The binder covers a surface made mostly of loops on a DUF982 domain-containing protein from Alphaproteobacteria. Histidines and prolines lie beside a hydrophobic leucine and valine, with charged residues around them.

Target sequence: MAEHAIHPPIHLVTHPDEPVRSLEAAAKVIRRHAGDQLDRKAEHVLHQIKSAATLEQAEAAGKTFRAWAEAEGLLLVPPEDRKRA

Starting sequence of the 94-residue minibinder: SNYSREEMREIIRGVKIGLKEFPREVKEIKRLARKYRNDPELARLIRLYIESAEEFDGAIKAALRKKDYALALTYLKIFHGDFLDFLKEVERLA

Modelled complex:
């Protein structure tokens, strides 16, 4: 496998029918959203994605991507713990 | 909420169908969790989908409390698609 899969897929408000299914897809979302100006948080997520070599590193990168997407207001379905706020 | 009366009836009908299916899907995920409890790769996958089911359950209930039936239907449809993906991946790994 040339890239790490994301399970379950991450659903975004901007493209609800095109869930993010891999770290490669996650990187494309970040670049598309940030355009020409990657801020520090986006650069951190991209670096973590690029550096992921193990299954554990890939899972961590996926979780960091999900947190970034939430902070950017992109997550369609928020984590359960945030519903208690 | 620019839905006609007829569109809203179809949405509510879809919600009713989805609310019957959702607990069956969750039950199947939990059944597979027990079946594959001694397979580390499958157990990890199934745990992720149980967590997703809990998140969707909360999201669906929140939408219903707000009477946002279109959003509830969206969540139900998305989870159903994820559930089908899950079954396919379990089959591939088993």
């Amino acid at each position: 496998m040339a890239e790490h899969a994301i399970h379950p897929p991450i659903h975004l408000v901007t493209h609800p029918d095109e869930p993010v299914r891999s770290l490669e897809a996650a990187a494309k979302v970040i670049r598309r959203h940030a355009g020409d100006q990657l801020d520090r948080k986006a650069e951190h997520v991209l670096h973590q994605i690029k550096s992921a070599a193990t299954l554990e590193q890939a899972e961590a990168a996926g979780k960091t991507f999900r947190a970034w997407a939430e902070a950017e207001g992109l997550l369609l379905v928020p984590p359960e713990d945030r519903k208690r706020a | 909420s620019n839905y006609s009366r007829e569109e809203m009836r179809e949405i509510i009908r879809g919600v009713k169908i989805g609310l019957k299916e959702f607990p069956r899907e969750v039950k199947e995920i939990k059944r597979l969790a027990r079946k594959y409890r001694n397979d580390p790769e499958l157990a990890r996958l199934i745990r992720l989908y149980i967590e997703s089911a809990e998140e969707f359950d909360g999201a669906i209930k929140a939408a219903l409390r707000k009477k946002d039936y279109a959003l509830a239907l969206t969540y139900l449809k998305i989870f159903h698609g994820d559930f089908l993906d899950f079954l396919k991946e379990v089959e591939r790994l088993a």

The binder's second and third helices meet the target around His7 to His11 and at Leu76 and Val77. All structures and effects on binding here are computed predictions, not measurements. Every mutation is made in the binder, and each variant is compared with the baseline, the best design so far.

## Position 44

Would p.Arg44Gln strengthen the binder's grip? No, predicted binding stays roughly where it was. Binder Arg44, on helix 2, forms a salt bridge with target Glu59, while glutamine finds no lasting partner. The bridge therefore appears dispensable. The starting design remains the baseline.

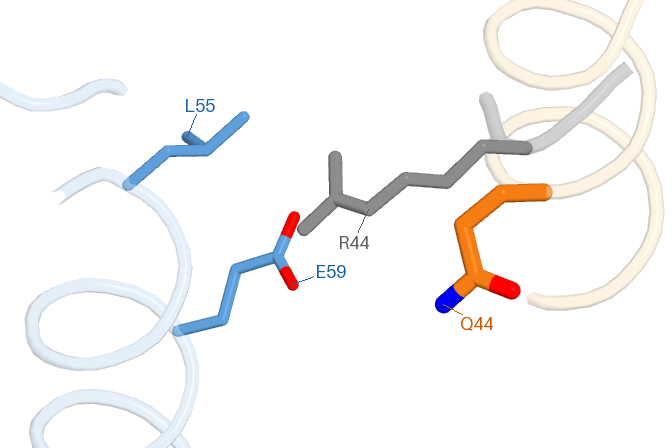
The p.Arg44Gln site, with the old side chain gray, the new one orange, and target Leu55 and Glu59 blue. Only one of the repeated predictions is pictured each time, with dashes for its possible hydrogen bonds; the text counts only contacts that most of the models share.

## Position 48

Should the p.Leu48Ala variant bind worse than the baseline? No, it is predicted to bind better. Leucine on helix 2 only grazes target His7, Pro8 and Glu59, and alanine still brushes His7 and Pro8. These contacts hardly explain the gain, though less bulk may let the helix settle against the loop. The mutation is carried forward.

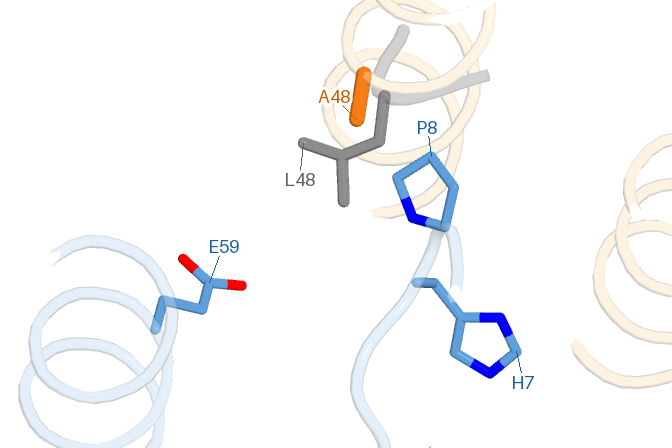
The p.Leu48Ala site with target His7, Pro8 and Glu59.

## Positions 59 and 82

Do p.Ala59Met and p.Asp82Trp improve recognition of the target? No, predicted recognition worsens greatly. Binder Ala59 lightly touches target Val77 and Asp81, while binder Asp82, on helix 3, rests against target Pro9 and hydrogen-bonds to His11. With both enlarged, the binder cannot be placed reliably, so the new contacts are unknown.

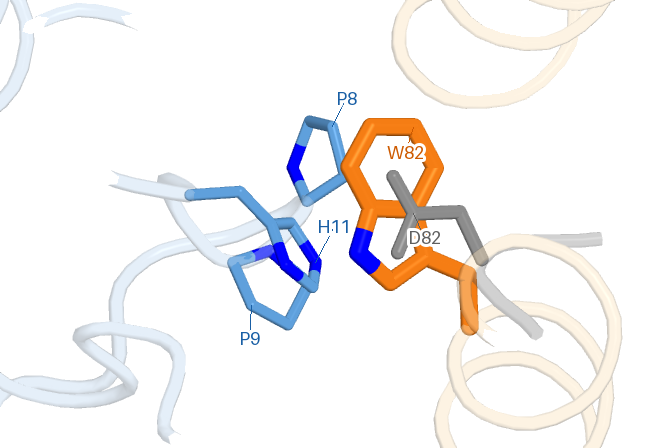
The p.Asp82Trp site with target Pro8, Pro9 and His11.

## Positions 55 and 82

Would p.Glu55Arg with p.Asp82Asn tighten the grip? No, the modelled grip weakens. On helix 2, binder Glu55 pairs with target Arg66 and Arg82, whereas arginine brings a like charge near that same Arg66. Binder Asn82 keeps target Pro9 but loses the hydrogen bond to His11, and binder Tyr49 loses its bond to target His7. Either mutation could be responsible.

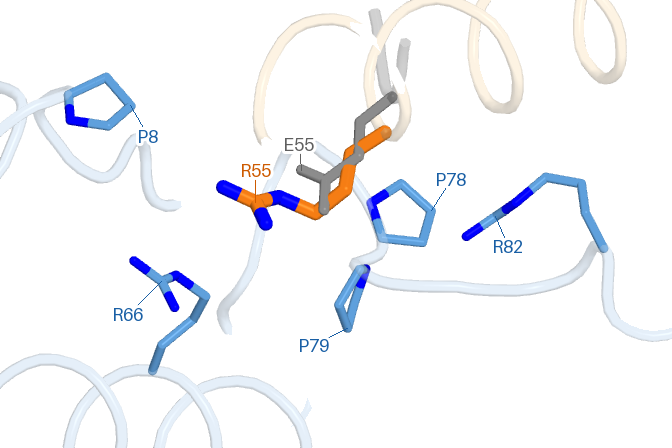
The p.Glu55Arg site with target Arg66, Pro79 and Arg82.

## Positions 78 and 89

Should p.Ile78Leu with p.Glu89Leu bind worse than the baseline? No, it is expected to bind about the same. On helix 3, binder Leu78 still lies against target His11 and Leu76, and binder Leu89 against target His7. Added packing by binder Ala48 and Glu55 may offset the lost hydrogen bond between binder Tyr49 and target His7. Neither mutation is kept.

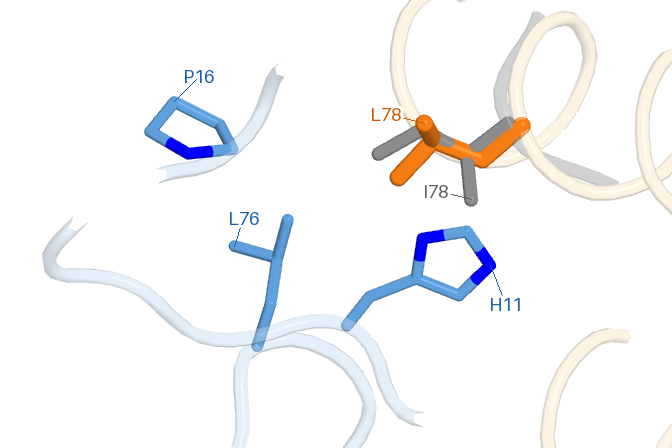
The p.Ile78Leu site with target His11, Pro16 and Leu76.

## Positions 58 and 85

Do p.Gly58Asn and p.Asp85Pro confer better recognition? No, computed recognition worsens. Binder position 58 only skims the target with either residue. Binder Asp85, however, has a salt bridge to target Arg21 that proline cannot make. Proline also lacks the backbone hydrogen that holds a helix together, so it may distort helix 3.

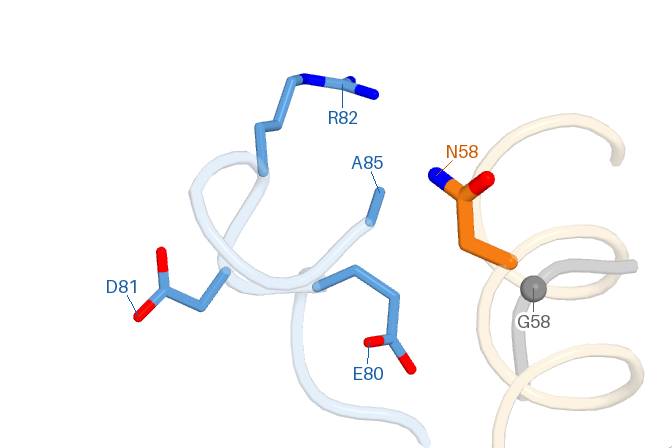
The p.Gly58Asn site with target Glu80, Asp81 and Arg82.

## Positions 49 and 78

Would p.Tyr49Phe with p.Ile78Val strengthen binding? No, predicted binding is far weaker. Without the tyrosine hydroxyl, binder position 49 on helix 2 loses both its hydrogen bond and its packing with target His7, retaining Pro8. Binder Val78 still meets target His11 and Leu76. The contacts point toward the hydroxyl, although its effect is not isolated.

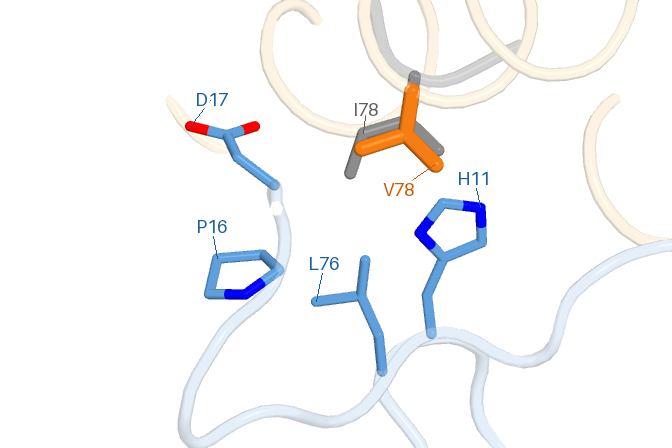
The p.Ile78Val site with target His11, Pro16 and Leu76.

## Positions 44 and 82

Is p.Arg44Asn with p.Asp82Ser expected to bind worse than the baseline? Yes, far worse. Binder Asn44 gives up the bridge to target Glu59, a loss that glutamine tolerated. The likelier cause is binder Ser82, which seems too short to reproduce aspartate's packing against target Pro9 and hydrogen bond to His11.

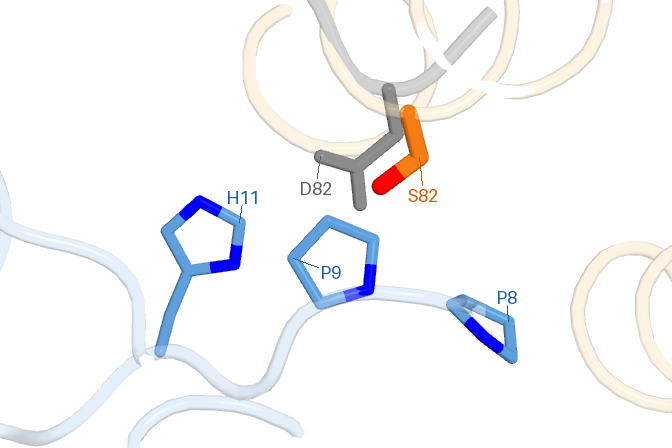
The p.Asp82Ser site with target Pro8, Pro9 and His11.

## Positions 66 and 78

Do p.Lys66Arg and p.Ile78Ala improve recognition? Yes, predicted recognition improves. Binder Arg66, on helix 2, just reaches target Asp81, where lysine had no stable contact. Binder Ala78 lets go of target Leu76 but stays against His11.

Elsewhere, binder Ala48, Ala59 and Thr74 gain packing with target Pro8, Val77 and Pro16, respectively. A smaller residue at 78 may let both helices sit closer, though the arginine could also contribute. Both mutations join the baseline.

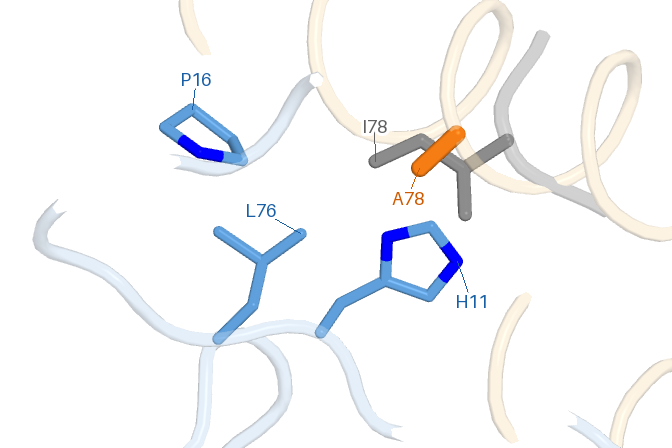
The p.Ile78Ala site with target His11, Pro16 and Leu76.

## Positions 56 and 71

Would p.Phe56Tyr with p.Leu71Arg strengthen the grip? Yes, modelled binding strengthens. Binder Tyr56 keeps an aromatic ring against target Val77. On helix 3, binder Arg71 brushes target Leu76 and Asp81, where leucine had no steady partner, and its charge may suit that acidic neighbor.

Binder Ala62 also comes to rest on target Asp81, and the backbone of binder Ala78 gains a hydrogen bond to target His11. The credit cannot be divided, and both mutations are carried forward.

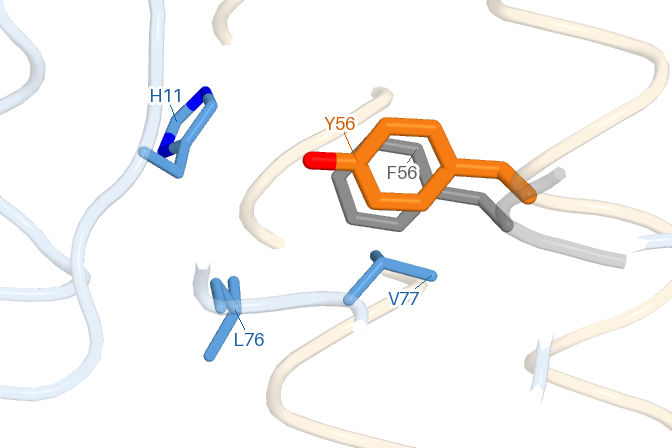
The p.Phe56Tyr site with target His11, Leu76 and Val77.

## Positions 55 and 78

Should p.Glu55Lys with p.Ala78Phe bind worse than the baseline? Yes, the prediction is far worse. Binder Lys55 forfeits the salt bridge to target Arg66. Binder Phe78 reaches target Pro16 and Leu76 but loses the backbone bond to His11, while binder Ala59 and Ala62 lose their hold on target Asp81. Charge reversal, extra bulk or both may unseat helix 2.

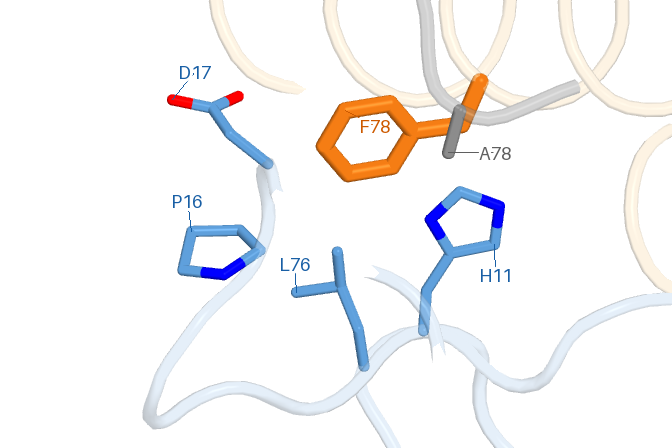
The p.Ala78Phe site with target His11, Pro16 and Leu76.

## Positions 75 and 78

Do p.Tyr75Leu and p.Ala78Asn confer better recognition? No, computed recognition falls sharply. Binder Tyr75, on helix 3, spans target Leu76 and Val77 and hydrogen-bonds to Asp81; leucine retains only Leu76. Binder Asn78 still bonds to target His11, and binder Arg71 gains a bond to the target Leu76 backbone. These apparently cannot make up for the losses, which extend to the contacts of binder Ala59 and Ala62.

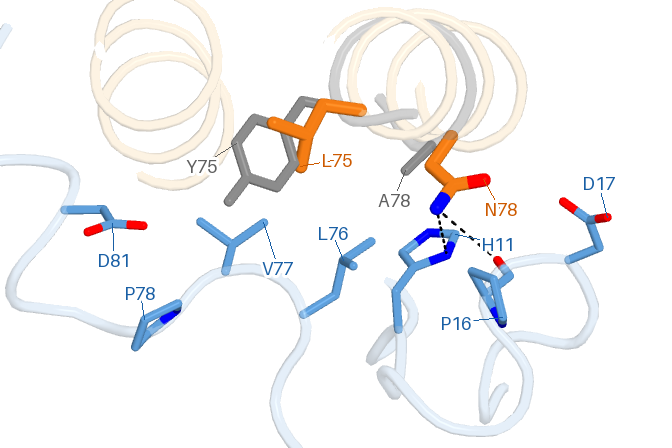
The p.Tyr75Leu and p.Ala78Asn sites with target His11, Leu76, Val77 and Asp81.

## Positions 49 and 59

Would p.Tyr49Phe with p.Ala59Lys tighten binding? No, the predicted grip is much weaker. Binder Phe49 again loses target His7. Binder Lys59 lies against target Val77 and Pro78 but lacks alanine's backbone-to-backbone hydrogen bond with Asp81. The binder shifts, and its Ala62, Arg66 and Tyr75 also lose their interactions with target Asp81. Position 59 may lack room for a long side chain, though the missing hydroxyl could matter as much.

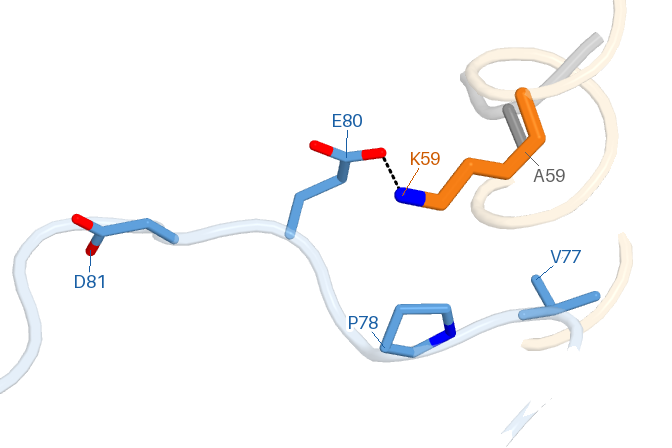
The p.Ala59Lys site with target Val77, Pro78 and Asp81.

## Positions 55 and 78 again

Is p.Glu55Gln with p.Ala78Leu expected to bind worse than the baseline? Yes, it is. Neutral binder Gln55 loses the salt bridge to target Arg66, and binder Leu78 trades the backbone bond to target His11 for contact with Leu76. Binder Tyr56 gains a bond to target His11, but binder Ala59 and Ala62 disengage. Leucine seemed acceptable in place of isoleucine, but may be too bulky to match alanine.

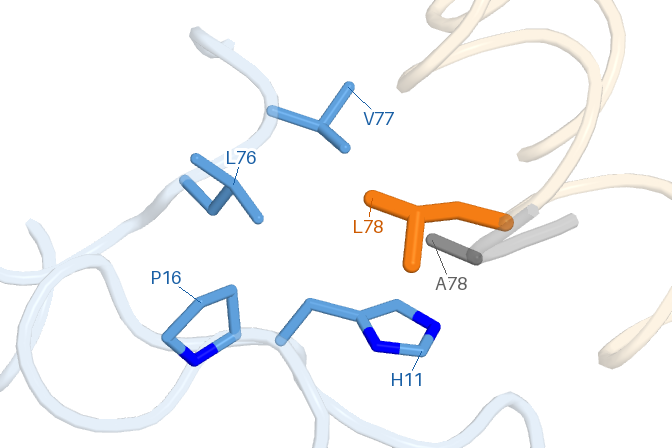
The p.Ala78Leu site with target His11, Pro16, Leu76 and Val77.

## Positions 44 and 52

Do p.Arg44Lys and p.Ser52Met improve recognition? No, predicted recognition is essentially unaffected. Binder Lys44 preserves the bridge to target Glu59, and binder Met52 sits against target Pro8 as serine does. The backbone bond from binder Ala78 to target His11 disappears, suggesting that it is not essential by itself. The baseline stays unchanged.

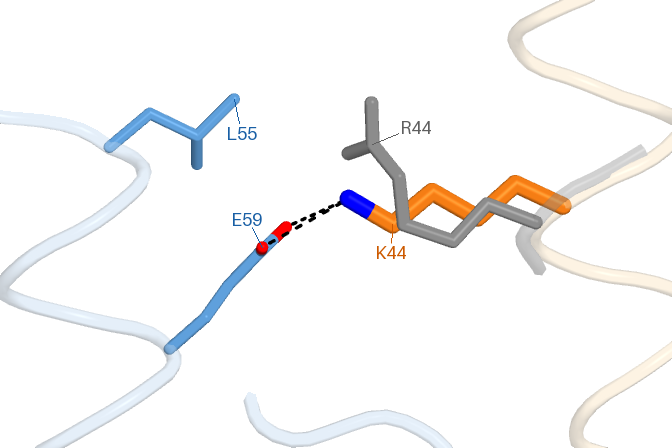
The p.Arg44Lys site with target Leu55 and Glu59.

## Position 78

Would p.Ala78Glu strengthen the grip? No, modelled binding weakens greatly. Glutamate hydrogen-bonds to target His11 in place of alanine's backbone bond, and reaches target Leu76. Yet binder Thr74 loses its packing with target Pro16, as does binder Tyr75 with target Leu76. A larger, charged group beside this partly hydrophobic patch probably disrupts the fit of its neighbors.

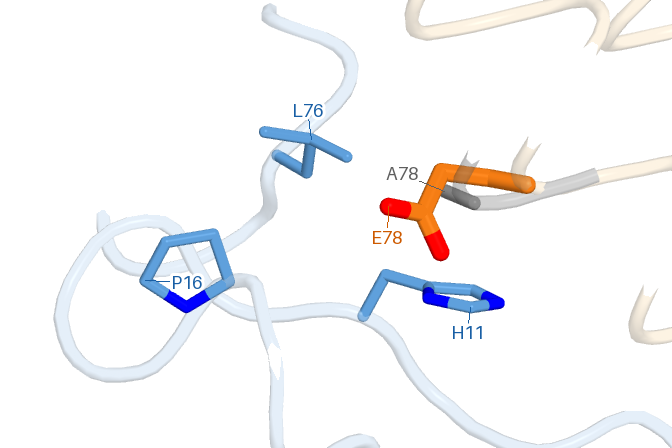
The p.Ala78Glu site with target His11, Pro16 and Leu76.

## Positions 45 and 55

Should p.Leu45Asn with p.Glu55Asn bind worse than the baseline? Yes, weaker binding is predicted. Binder Leu45 rests on target His7, which asparagine only grazes. Binder Asn55, shorter than glutamate and uncharged, loses the bridge to target Arg66 and the packing with Arg82. Binder Ala62 also leaves target Asp81. Either mutation could account for the decline.

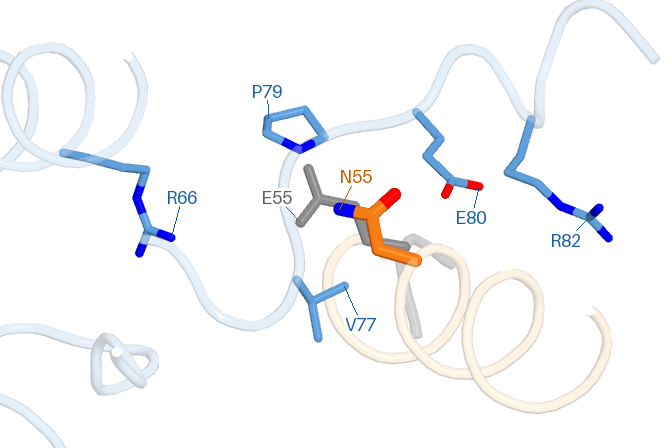
The p.Glu55Asn site with target Arg66, Val77 and Arg82.

## Positions 48 and 82

Do p.Ala48Leu and p.Asp82Tyr confer better recognition? No, computed recognition is far worse. Restoring binder Leu48 undoes an earlier gain and moves its contact from target Pro8 to His7. Binder Tyr82 keeps aspartate's partners, adding target Pro8 and a hydrogen bond to the Pro9 backbone. However, binder Ser52 loses target Pro8, and binder Ala78 its bond to target His11. The added bulk may crowd this loop.

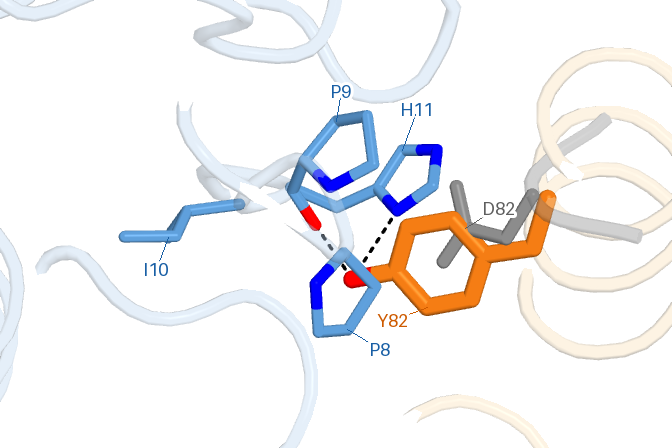
The p.Asp82Tyr site with target Pro8, Pro9, Ile10 and His11.

## The resulting design

Which design comes out best? It is the one carrying p.Leu48Ala, p.Phe56Tyr, p.Lys66Arg, p.Leu71Arg and p.Ile78Ala. It is predicted to bind far better than the start, with a confidently modelled interface.

Its sequence: SNYSREEMREIIRGVKIGLKEFPREVKEIKRLARKYRNDPELARLIRAYIESAEEYDGAIKAALRRKDYARALTYLKAFHGDFLDFLKEVERLA

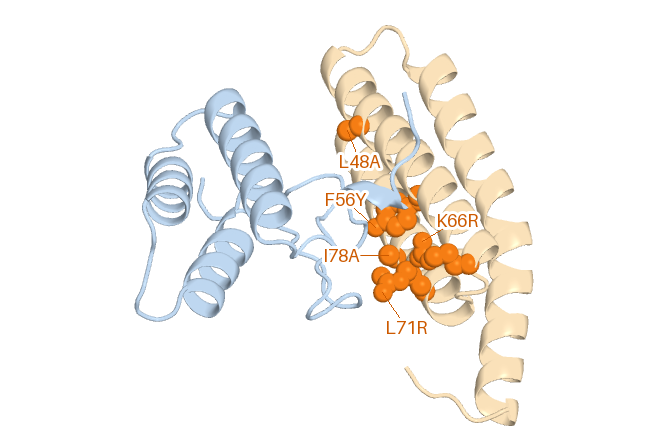
The whole final complex, with the target pale blue, the binder pale orange and side chains that differ from the start as orange spheres.

## What the target asks of a binder

Which side chains do the predictions favor? They favor alanine at binder positions 48, 59 and 78, facing target Pro8, Val77 and His11, probably because it allows a close approach. Single mutations support this choice at 48 and 78, while the evidence at 59 comes from paired changes.

Around these, they favor binder Tyr49 for hydrogen bonding to target His7, binder Asp82 for target His11, and acidic binder Glu55 and Asp85 opposite target Arg66 and Arg21. Binder Leu45 gives target His7 a hydrophobic neighbor, and the rings of binder Tyr56 and Tyr75 cover target Val77. Target Asp81 is held by the binder's Ala59 backbone, Arg66 charge and Tyr75 hydroxyl. These preferences are all inferred from paired mutations. Binder positions 44, 52 and 89 appear more tolerant.

What should a design avoid? The predictions disfavor bulk at binder positions 48, 59 and 78, removing the hydroxyl at 49, replacing the acids at 55 or 82, and proline at 85. A larger side chain that gains contacts of its own is often a poor trade when its neighbors lose theirs.